# A minibinder for a PTS EIIA type-2 domain

The target was a PTS EIIA type-2 domain-containing protein from a Planctomycetota bacterium, and the sequence used may be only one domain of it.

Target sequence: MHLSEILTPKDLHLGFNPGDKWNGIRILVENLVAAGRLSSERQADVLEDVLEREHSMSTGMEDGIAIPHAAVEGIEEVLATVGFVDADAQLDFDAVDGLPTQVVVLLVIPREQKMLHIRTMAEVARVLGDQELLARLVACGDQDEAYTLLTSATHST

Starting binder, 69 residues: SEETRANMTREDQKAARRQIMRMLRALARIELAREEAAKTDPALYEVLKAEFEASLQELVDYADEYVGF

The two are predicted to dock like this:
Amino acid sequence: MHLSEILTPKDLHLGFNPGDKWNGIRILVENLVAAGRLSSERQADVLEDVLEREHSMSTGMEDGIAIPHAAVEGIEEVLATVGFVDADAQLDFDAVDGLPTQVVVLLVIPREQKMLHIRTMAEVARVLGDQELLARLVACGDQDEAYTLLTSATHST
Amino acid sequence: SEETRANMTREDQKAARRQIMRMLRALARIELAREEAAKTDPALYEVLKAEFEASLQELVDYADEYVGF
Repeated sequence: MHLSEILTPKDLHLGFNPGDKWNGIRILVENLVAAGRLSSERQADVLEDVLEREHSMSTGMEDGIAIPHAAVEGIEEVLATVGFVDADAQLDFDAVDGLPTQVVVLLVIPREQKMLHIRTMAEVARVLGDQELLARLVACGDQDEAYTLLTSATHST
Repeated sequence: SEETRANMTREDQKAARRQIMRMLRALARIELAREEAAKTDPALYEVLKAEFEASLQELVDYADEYVGF
């Protein structure tokens, strides 16, 4: 699978300045609802699941990526949205390397589909683990430019 | 396992988080190489298919033990 196949331009949020990781997760879940990806009835329970998973072990990884996520009931496919943190923001996601997070990928995954879970996370790690790409994505002027870059990168090794 | 994760120190957790990222990146590289081989080299495709399946199983086992989904 390719990351560009589960995202659209409207799922890419530039200038993401939530202040802290908990508010960041809340905003990204709101974005899924606002984009029509997630029913508003599901907002509170999905948010609770993602927060619970983040509390158990931080998803702030090396190289500026964080992947808050949860496996939930009642969805048929992966729901995803991305926050690109402004270069001057200092978002703390308790990252493995102790450095600020530059991109936050929220994943909401069908509970029964463990293999889809792994493959999605592998694709995110591959594409968004590229520091040069992250710097270019954060510098984009709009969602369409960012999506074009992302699409090019998902087809590269 | 729940028991293993409950006994992990903060440094153990960081090591597991680093390891899972390395395994995820390796799996993604194998998948891309396999997709290319499917077009150009059937024998290599079969080798990479087997490597992908083995790496996926190792990642699942590691995540179940040390990280959780």

The site on the target took in a helix spanning K114 to R126, the stretch from R53 to I65, strand residues H69 to A71, and a loop at D94 to V96. The binder faced it with helices 2 and 3 and a short tail.

All structures and outcomes here came from computation, and no affinity was measured. A script chose the edits. Each mutant was built from the working design, the best one up to that point, and compared with it.

## Helix 2 and the positions away from the target

The first mutant combined R17→H and E31→S, and it was predicted to bind far worse. Binder R17 had lain against target M57, S58 and V96 while hydrogen-bonding to S58 and the backbones of G60 and D94. The shorter histidine kept only the contact with M57. Binder S31 gave up a salt bridge to target R119 and touched R126 instead, and binder R10 lost its bridge to target D94. Losing the arginine's network was the likely cause, though the edits were not separated. Both were dropped.

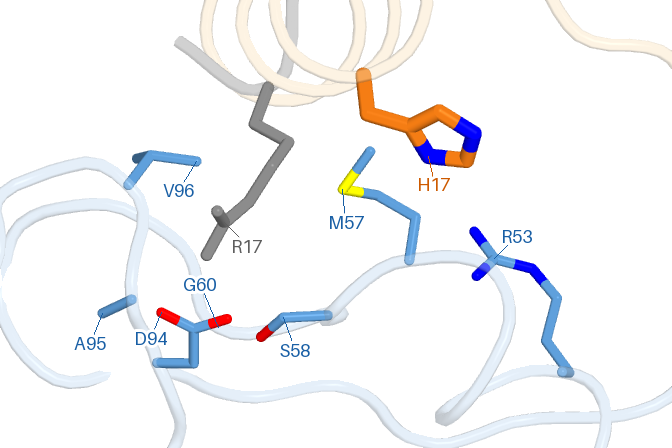
R17→H near target M57, S58, G60, D94 and V96, with the old side chain in gray, the new one in orange and target residues in blue. Here and below, any dashes link polar atoms that lie close in one sampled model; the text follows the consensus of the predictions, so the two can differ.

A43→E seemed not to matter for predicted binding. Neither side chain at this helix 3 position made lasting contact with the target, so the new charge had no partner there. The edit was not kept.

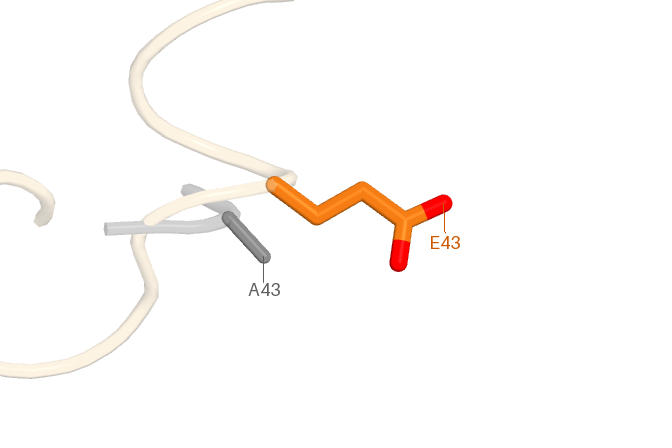
A43→E, with no target residue close enough to be drawn.

With L27→V and E31→S, recognition of the target was expected to continue about unaltered. Binder L27 had only grazed target I118 and A122, and valine settled against A122. Serine again removed the salt bridge to target R119, which suggested that the bridge was dispensable and pointed further to R17→H as the first mutant's problem. The working design stayed as it was.

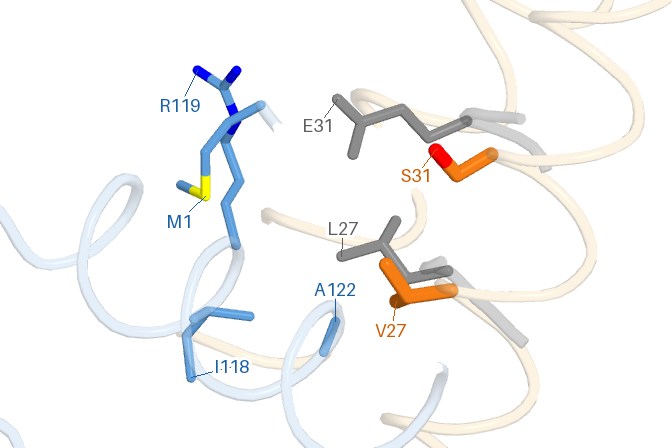
L27→V and E31→S beside target I118, R119 and A122.

The T40→N form gripped the target about as tightly in the model. This helix 2 position had no stable contact with the target before or after the exchange of polar side chains, and T40 was retained.

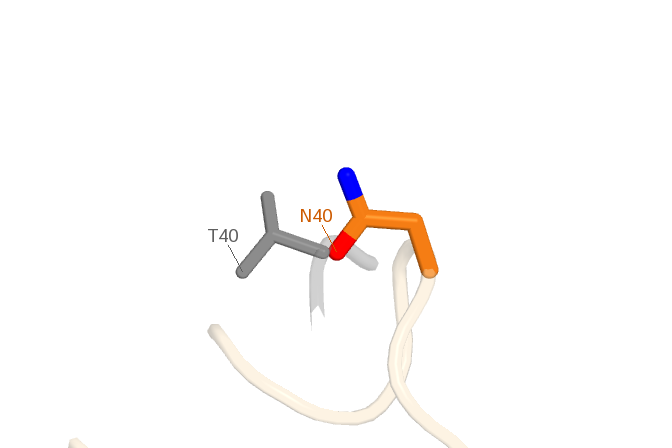
T40→N, with no target residue within drawing range.

## The binder surface facing K114, I118 and R53

The mutant carrying A50→P and D64→E was predicted to bind better. Both edits lay in helix 3. Position 50 stayed clear of the target, while binder E64 formed the same salt bridge to target K114 that aspartate had. Glutamate's extra reach and greater preference for helices may have helped, but the contacts did not explain the gain or show which edit supplied it. Both entered the working design.

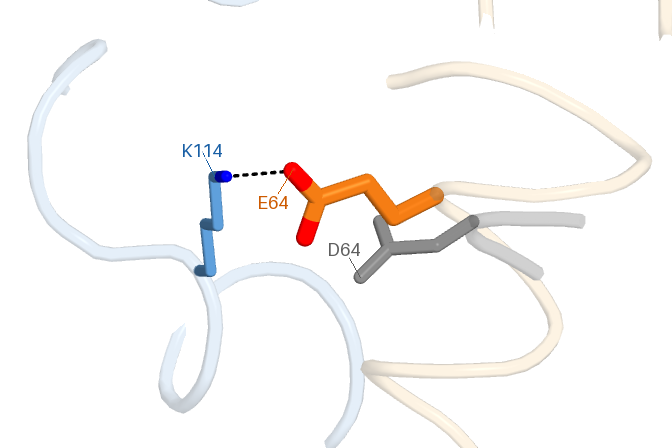
D64→E next to target K114.

The computed effect of L24→I with L27→M was strongly detrimental. In helix 2, binder I24 still rested on target M121 and A122, as leucine had, and M27 made firmer contact with target I118. Elsewhere, binder M21, A28 and F52 lost their contacts with target A125, R126 and R119, respectively. A branch close to the backbone at 24 or a longer chain at 27 may have disturbed how the helices sat. Neither edit was kept.

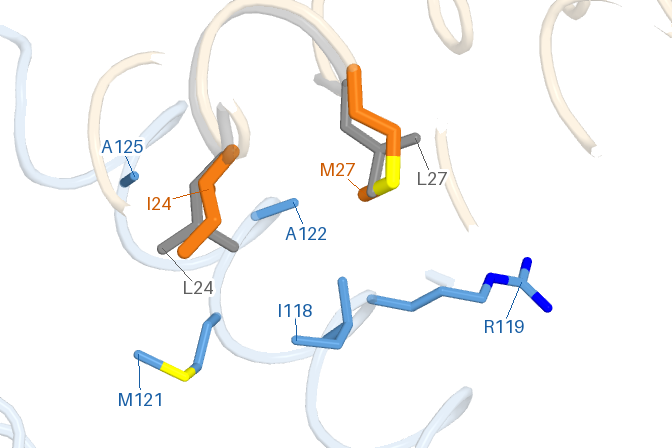
L24→I and L27→M against target I118, M121 and A122.

G68→D came out as a weaker predicted binder. This tail glycine had only brushed target R53, and aspartate made a backbone hydrogen bond to it but no salt bridge. Next door, binder F69 lost contact with target K114 and picked up M121. Glycine allows backbone angles that other residues resist, so the tail may have needed that freedom. G68 stayed.

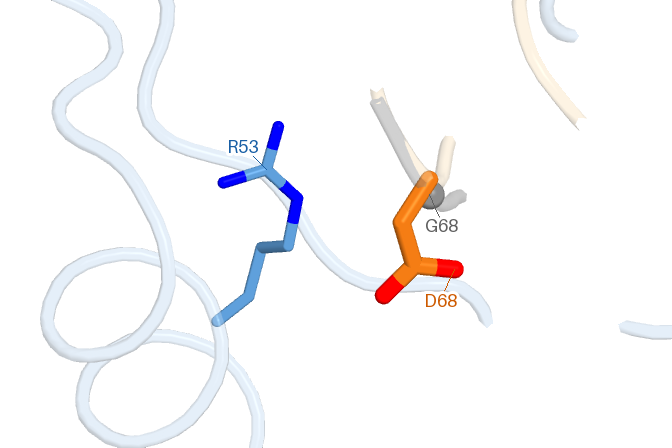
G68→D beside target R53.

A63→F seemed to help binding in the prediction. The helix 3 alanine had scarcely reached target I118, whereas the phenylalanine ring lay against both I118 and M121. Binder M8 and R17 also gained contacts with target M57 and M61, respectively. The ring probably filled hydrophobic space that a methyl group had left empty. This single edit was carried forward.

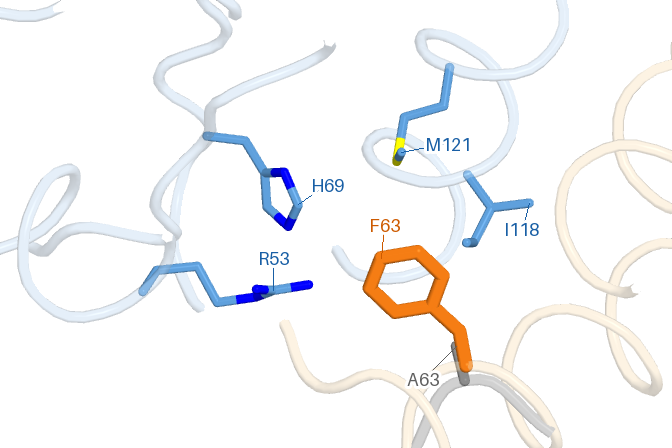
A63→F among target R53, H69, I118 and M121.

## The target loops around M57, E62 and V96

With Q13→E and R18→P in helix 2, recognition was expected to deteriorate sharply. Binder E13 still touched target M57, as glutamine had. Binder R18 had formed a salt bridge with target E62 and a hydrogen bond to the backbone of V96, and proline kept only a nonpolar contact with V96. The bridge from binder R10 to target D94 also went. Proline could have distorted the helix as well as removing a useful charge, although a new acid near these acidic loops might have shared the blame. The pair was discarded.

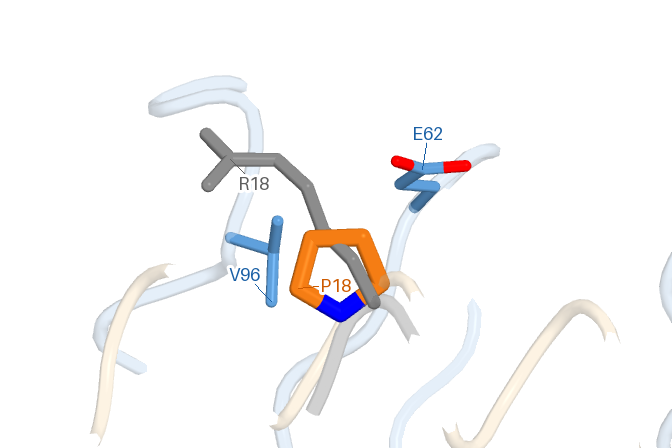
R18→P facing target E62 and V96.

The V67→M form was modelled as holding the target about as tightly. At the end of helix 3, methionine kept valine's backbone hydrogen bond to target R53 and reached on to M57, M61 and H69. Binder G68, however, lost its own backbone bond to R53. The added contacts brought no apparent net gain, and V67 was retained.

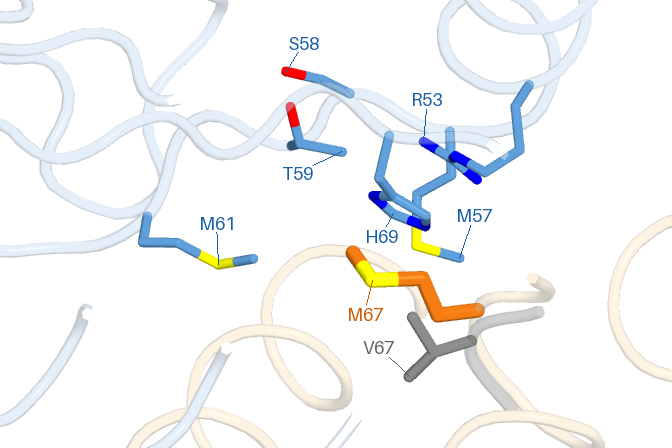
V67→M with target R53, M57, M61 and H69.

## Helices 2 and 3 along the target's K114 to R126 helix

The R25→S and E64→L mutant bound far worse, according to the prediction. Binder R25, in helix 2, had formed a salt bridge with target D63, and serine made no lasting contact. Binder L64 traded the bridge to target K114 for nonpolar contact with K114 and I118. The contacts of binder M8 with target M57 and binder R17 with target M61 also disappeared. Either edit could have been responsible, and both were dropped.

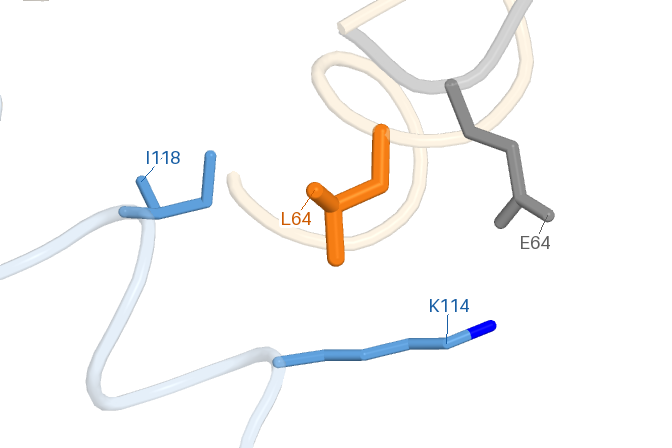
E64→L against target K114 and I118.

The computed effect of V60→T with E64→Q was roughly neutral. Binder T60, similar in shape to valine but more polar, stayed against target K114 and M115 and lost I118. Binder Q64 replaced the salt bridge to K114 with a hydrogen bond, so a charge at 64 did not appear essential. The working design was unchanged.

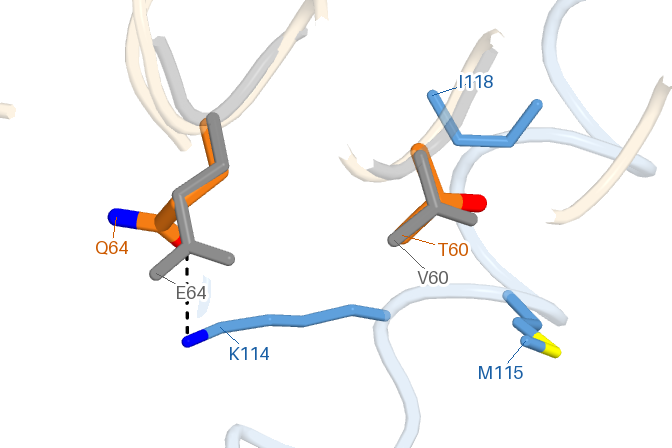
V60→T and E64→Q beside target K114, M115 and I118.

For E35→F with L59→R, the prediction was weaker binding. In helix 2, binder E35 had hydrogen-bonded to the backbone of target M1, which phenylalanine could only skim. In helix 3, binder L59 had leaned on target I118, and arginine hardly met it. A long, charged side chain plausibly suited that hydrophobic spot poorly, but the lost hydrogen bond may also have counted. Neither edit was adopted.

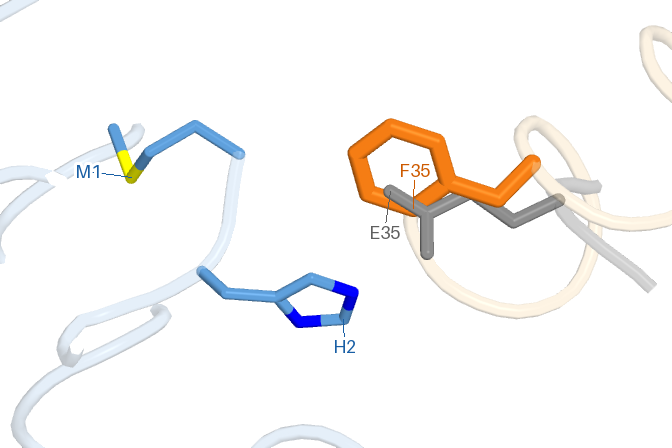
E35→F near target M1 and H2.

A28→K together with L59→T appeared to help modelled binding. In helix 2, binder K28 kept alanine's contacts with target A122 and R126 and added a salt bridge to E123, at the price of sitting near the like charge of R126. Binder T59 still touched target I118. The new bridge was the most visible explanation, though no mutant tested lysine alone. Both edits joined the working design.

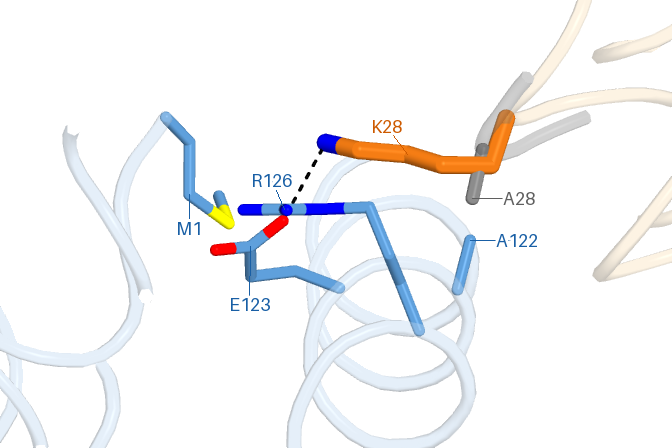
A28→K with target A122, E123 and R126.

With F52→Y and E64→G, recognition was expected to stay much the same. In helix 3, binder F52 had rested on target R119, and tyrosine only grazed it. Glycine at 64 gave up contact with target K114 altogether, and binder E31 lost its bridge to R119. That tolerance suggested the earlier large drop owed more to R25→S, or to leucine itself at 64, than to losing the K114 bridge. The pair was not kept.

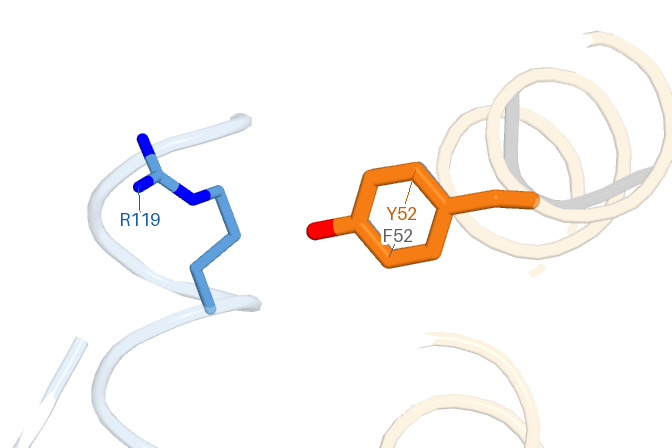
F52→Y beside target R119.

## Helix 3 and the tail near target H69 and H117

The T59→V and F63→I form had a looser predicted grip on the target. Binder V59 touched target I118 just as threonine had. Binder F63 had spanned target H69, I118 and M121, while isoleucine reached only I118. This fitted the earlier gain from A63→F and suggested that the ring's breadth mattered, although a contribution from valine could not be excluded. T59 and F63 stayed.

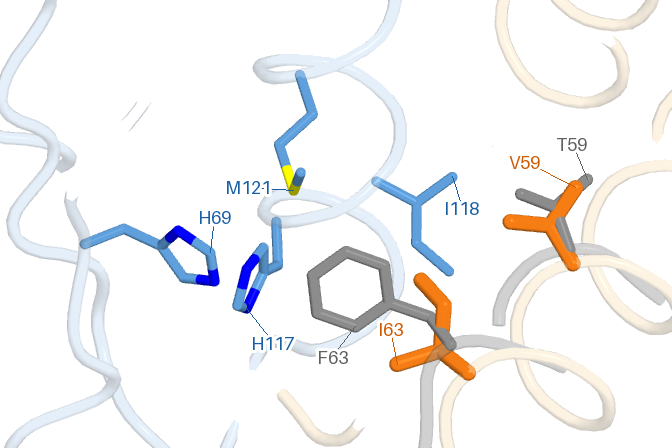
T59→V and F63→I near target H69, I118 and M121.

The F69→S mutant was predicted to bind about equally well. The binder's last residue had lain against target K114, H117 and I118 and made a backbone hydrogen bond with A71. Serine only brushed the nearby surface, while binder F63 gained contact with target H117 and binder L24 with I118. Those contacts may have compensated, or the terminal ring may have contributed little. The edit was not kept.

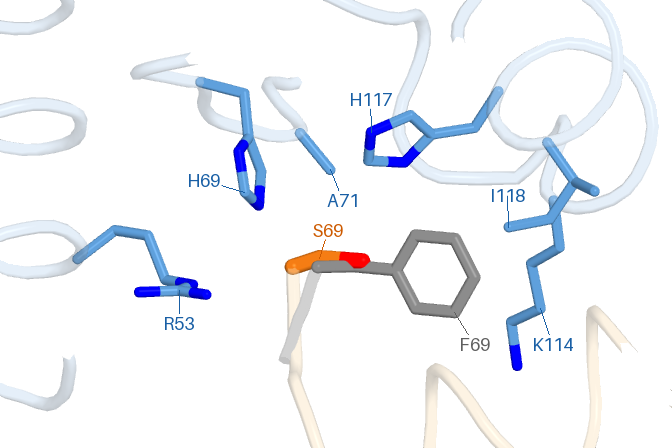
F69→S near target R53, H69, A71, K114, H117 and I118.

## The interface as a whole

The best design carried A28→K, A50→P, L59→T, A63→F and D64→E. It was predicted to bind far better than the starting binder, and its interface was modelled with confidence.

Final sequence: SEETRANMTREDQKAARRQIMRMLRALKRIELAREEAAKTDPALYEVLKPEFEASLQETVDYFEEYVGF

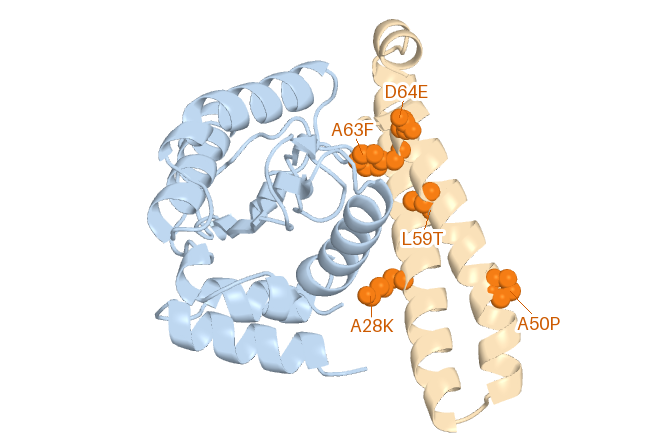
The final complex, with the target in pale blue, the binder in pale orange and the side chains that differ from the start as orange spheres.

The predictions favored arginines at binder positions 17 and 18, the first hydrogen-bonding to target S58, G60 and D94, and the second pairing with E62. On the hydrophobic patch around target I118, M121 and A122, they favored leucine at binder 24 and a broad aromatic ring at 63, the only gain traced to a single edit. Lysine at binder 28, facing target E123, was favored in combination with threonine at 59. Binder 64 belonged to an improving pair as glutamate but also tolerated glutamine or glycine, and the side chains at 31, 40, 43, 67 and 69 looked negotiable.

The predictions argued directly against replacing binder G68 with aspartate. On the evidence of paired edits only, they also argued against shortening binder R17 or R25, putting proline at 18, combining isoleucine at 24 with methionine at 27, placing arginine at 59 beside target I118, or giving up the ring at 63.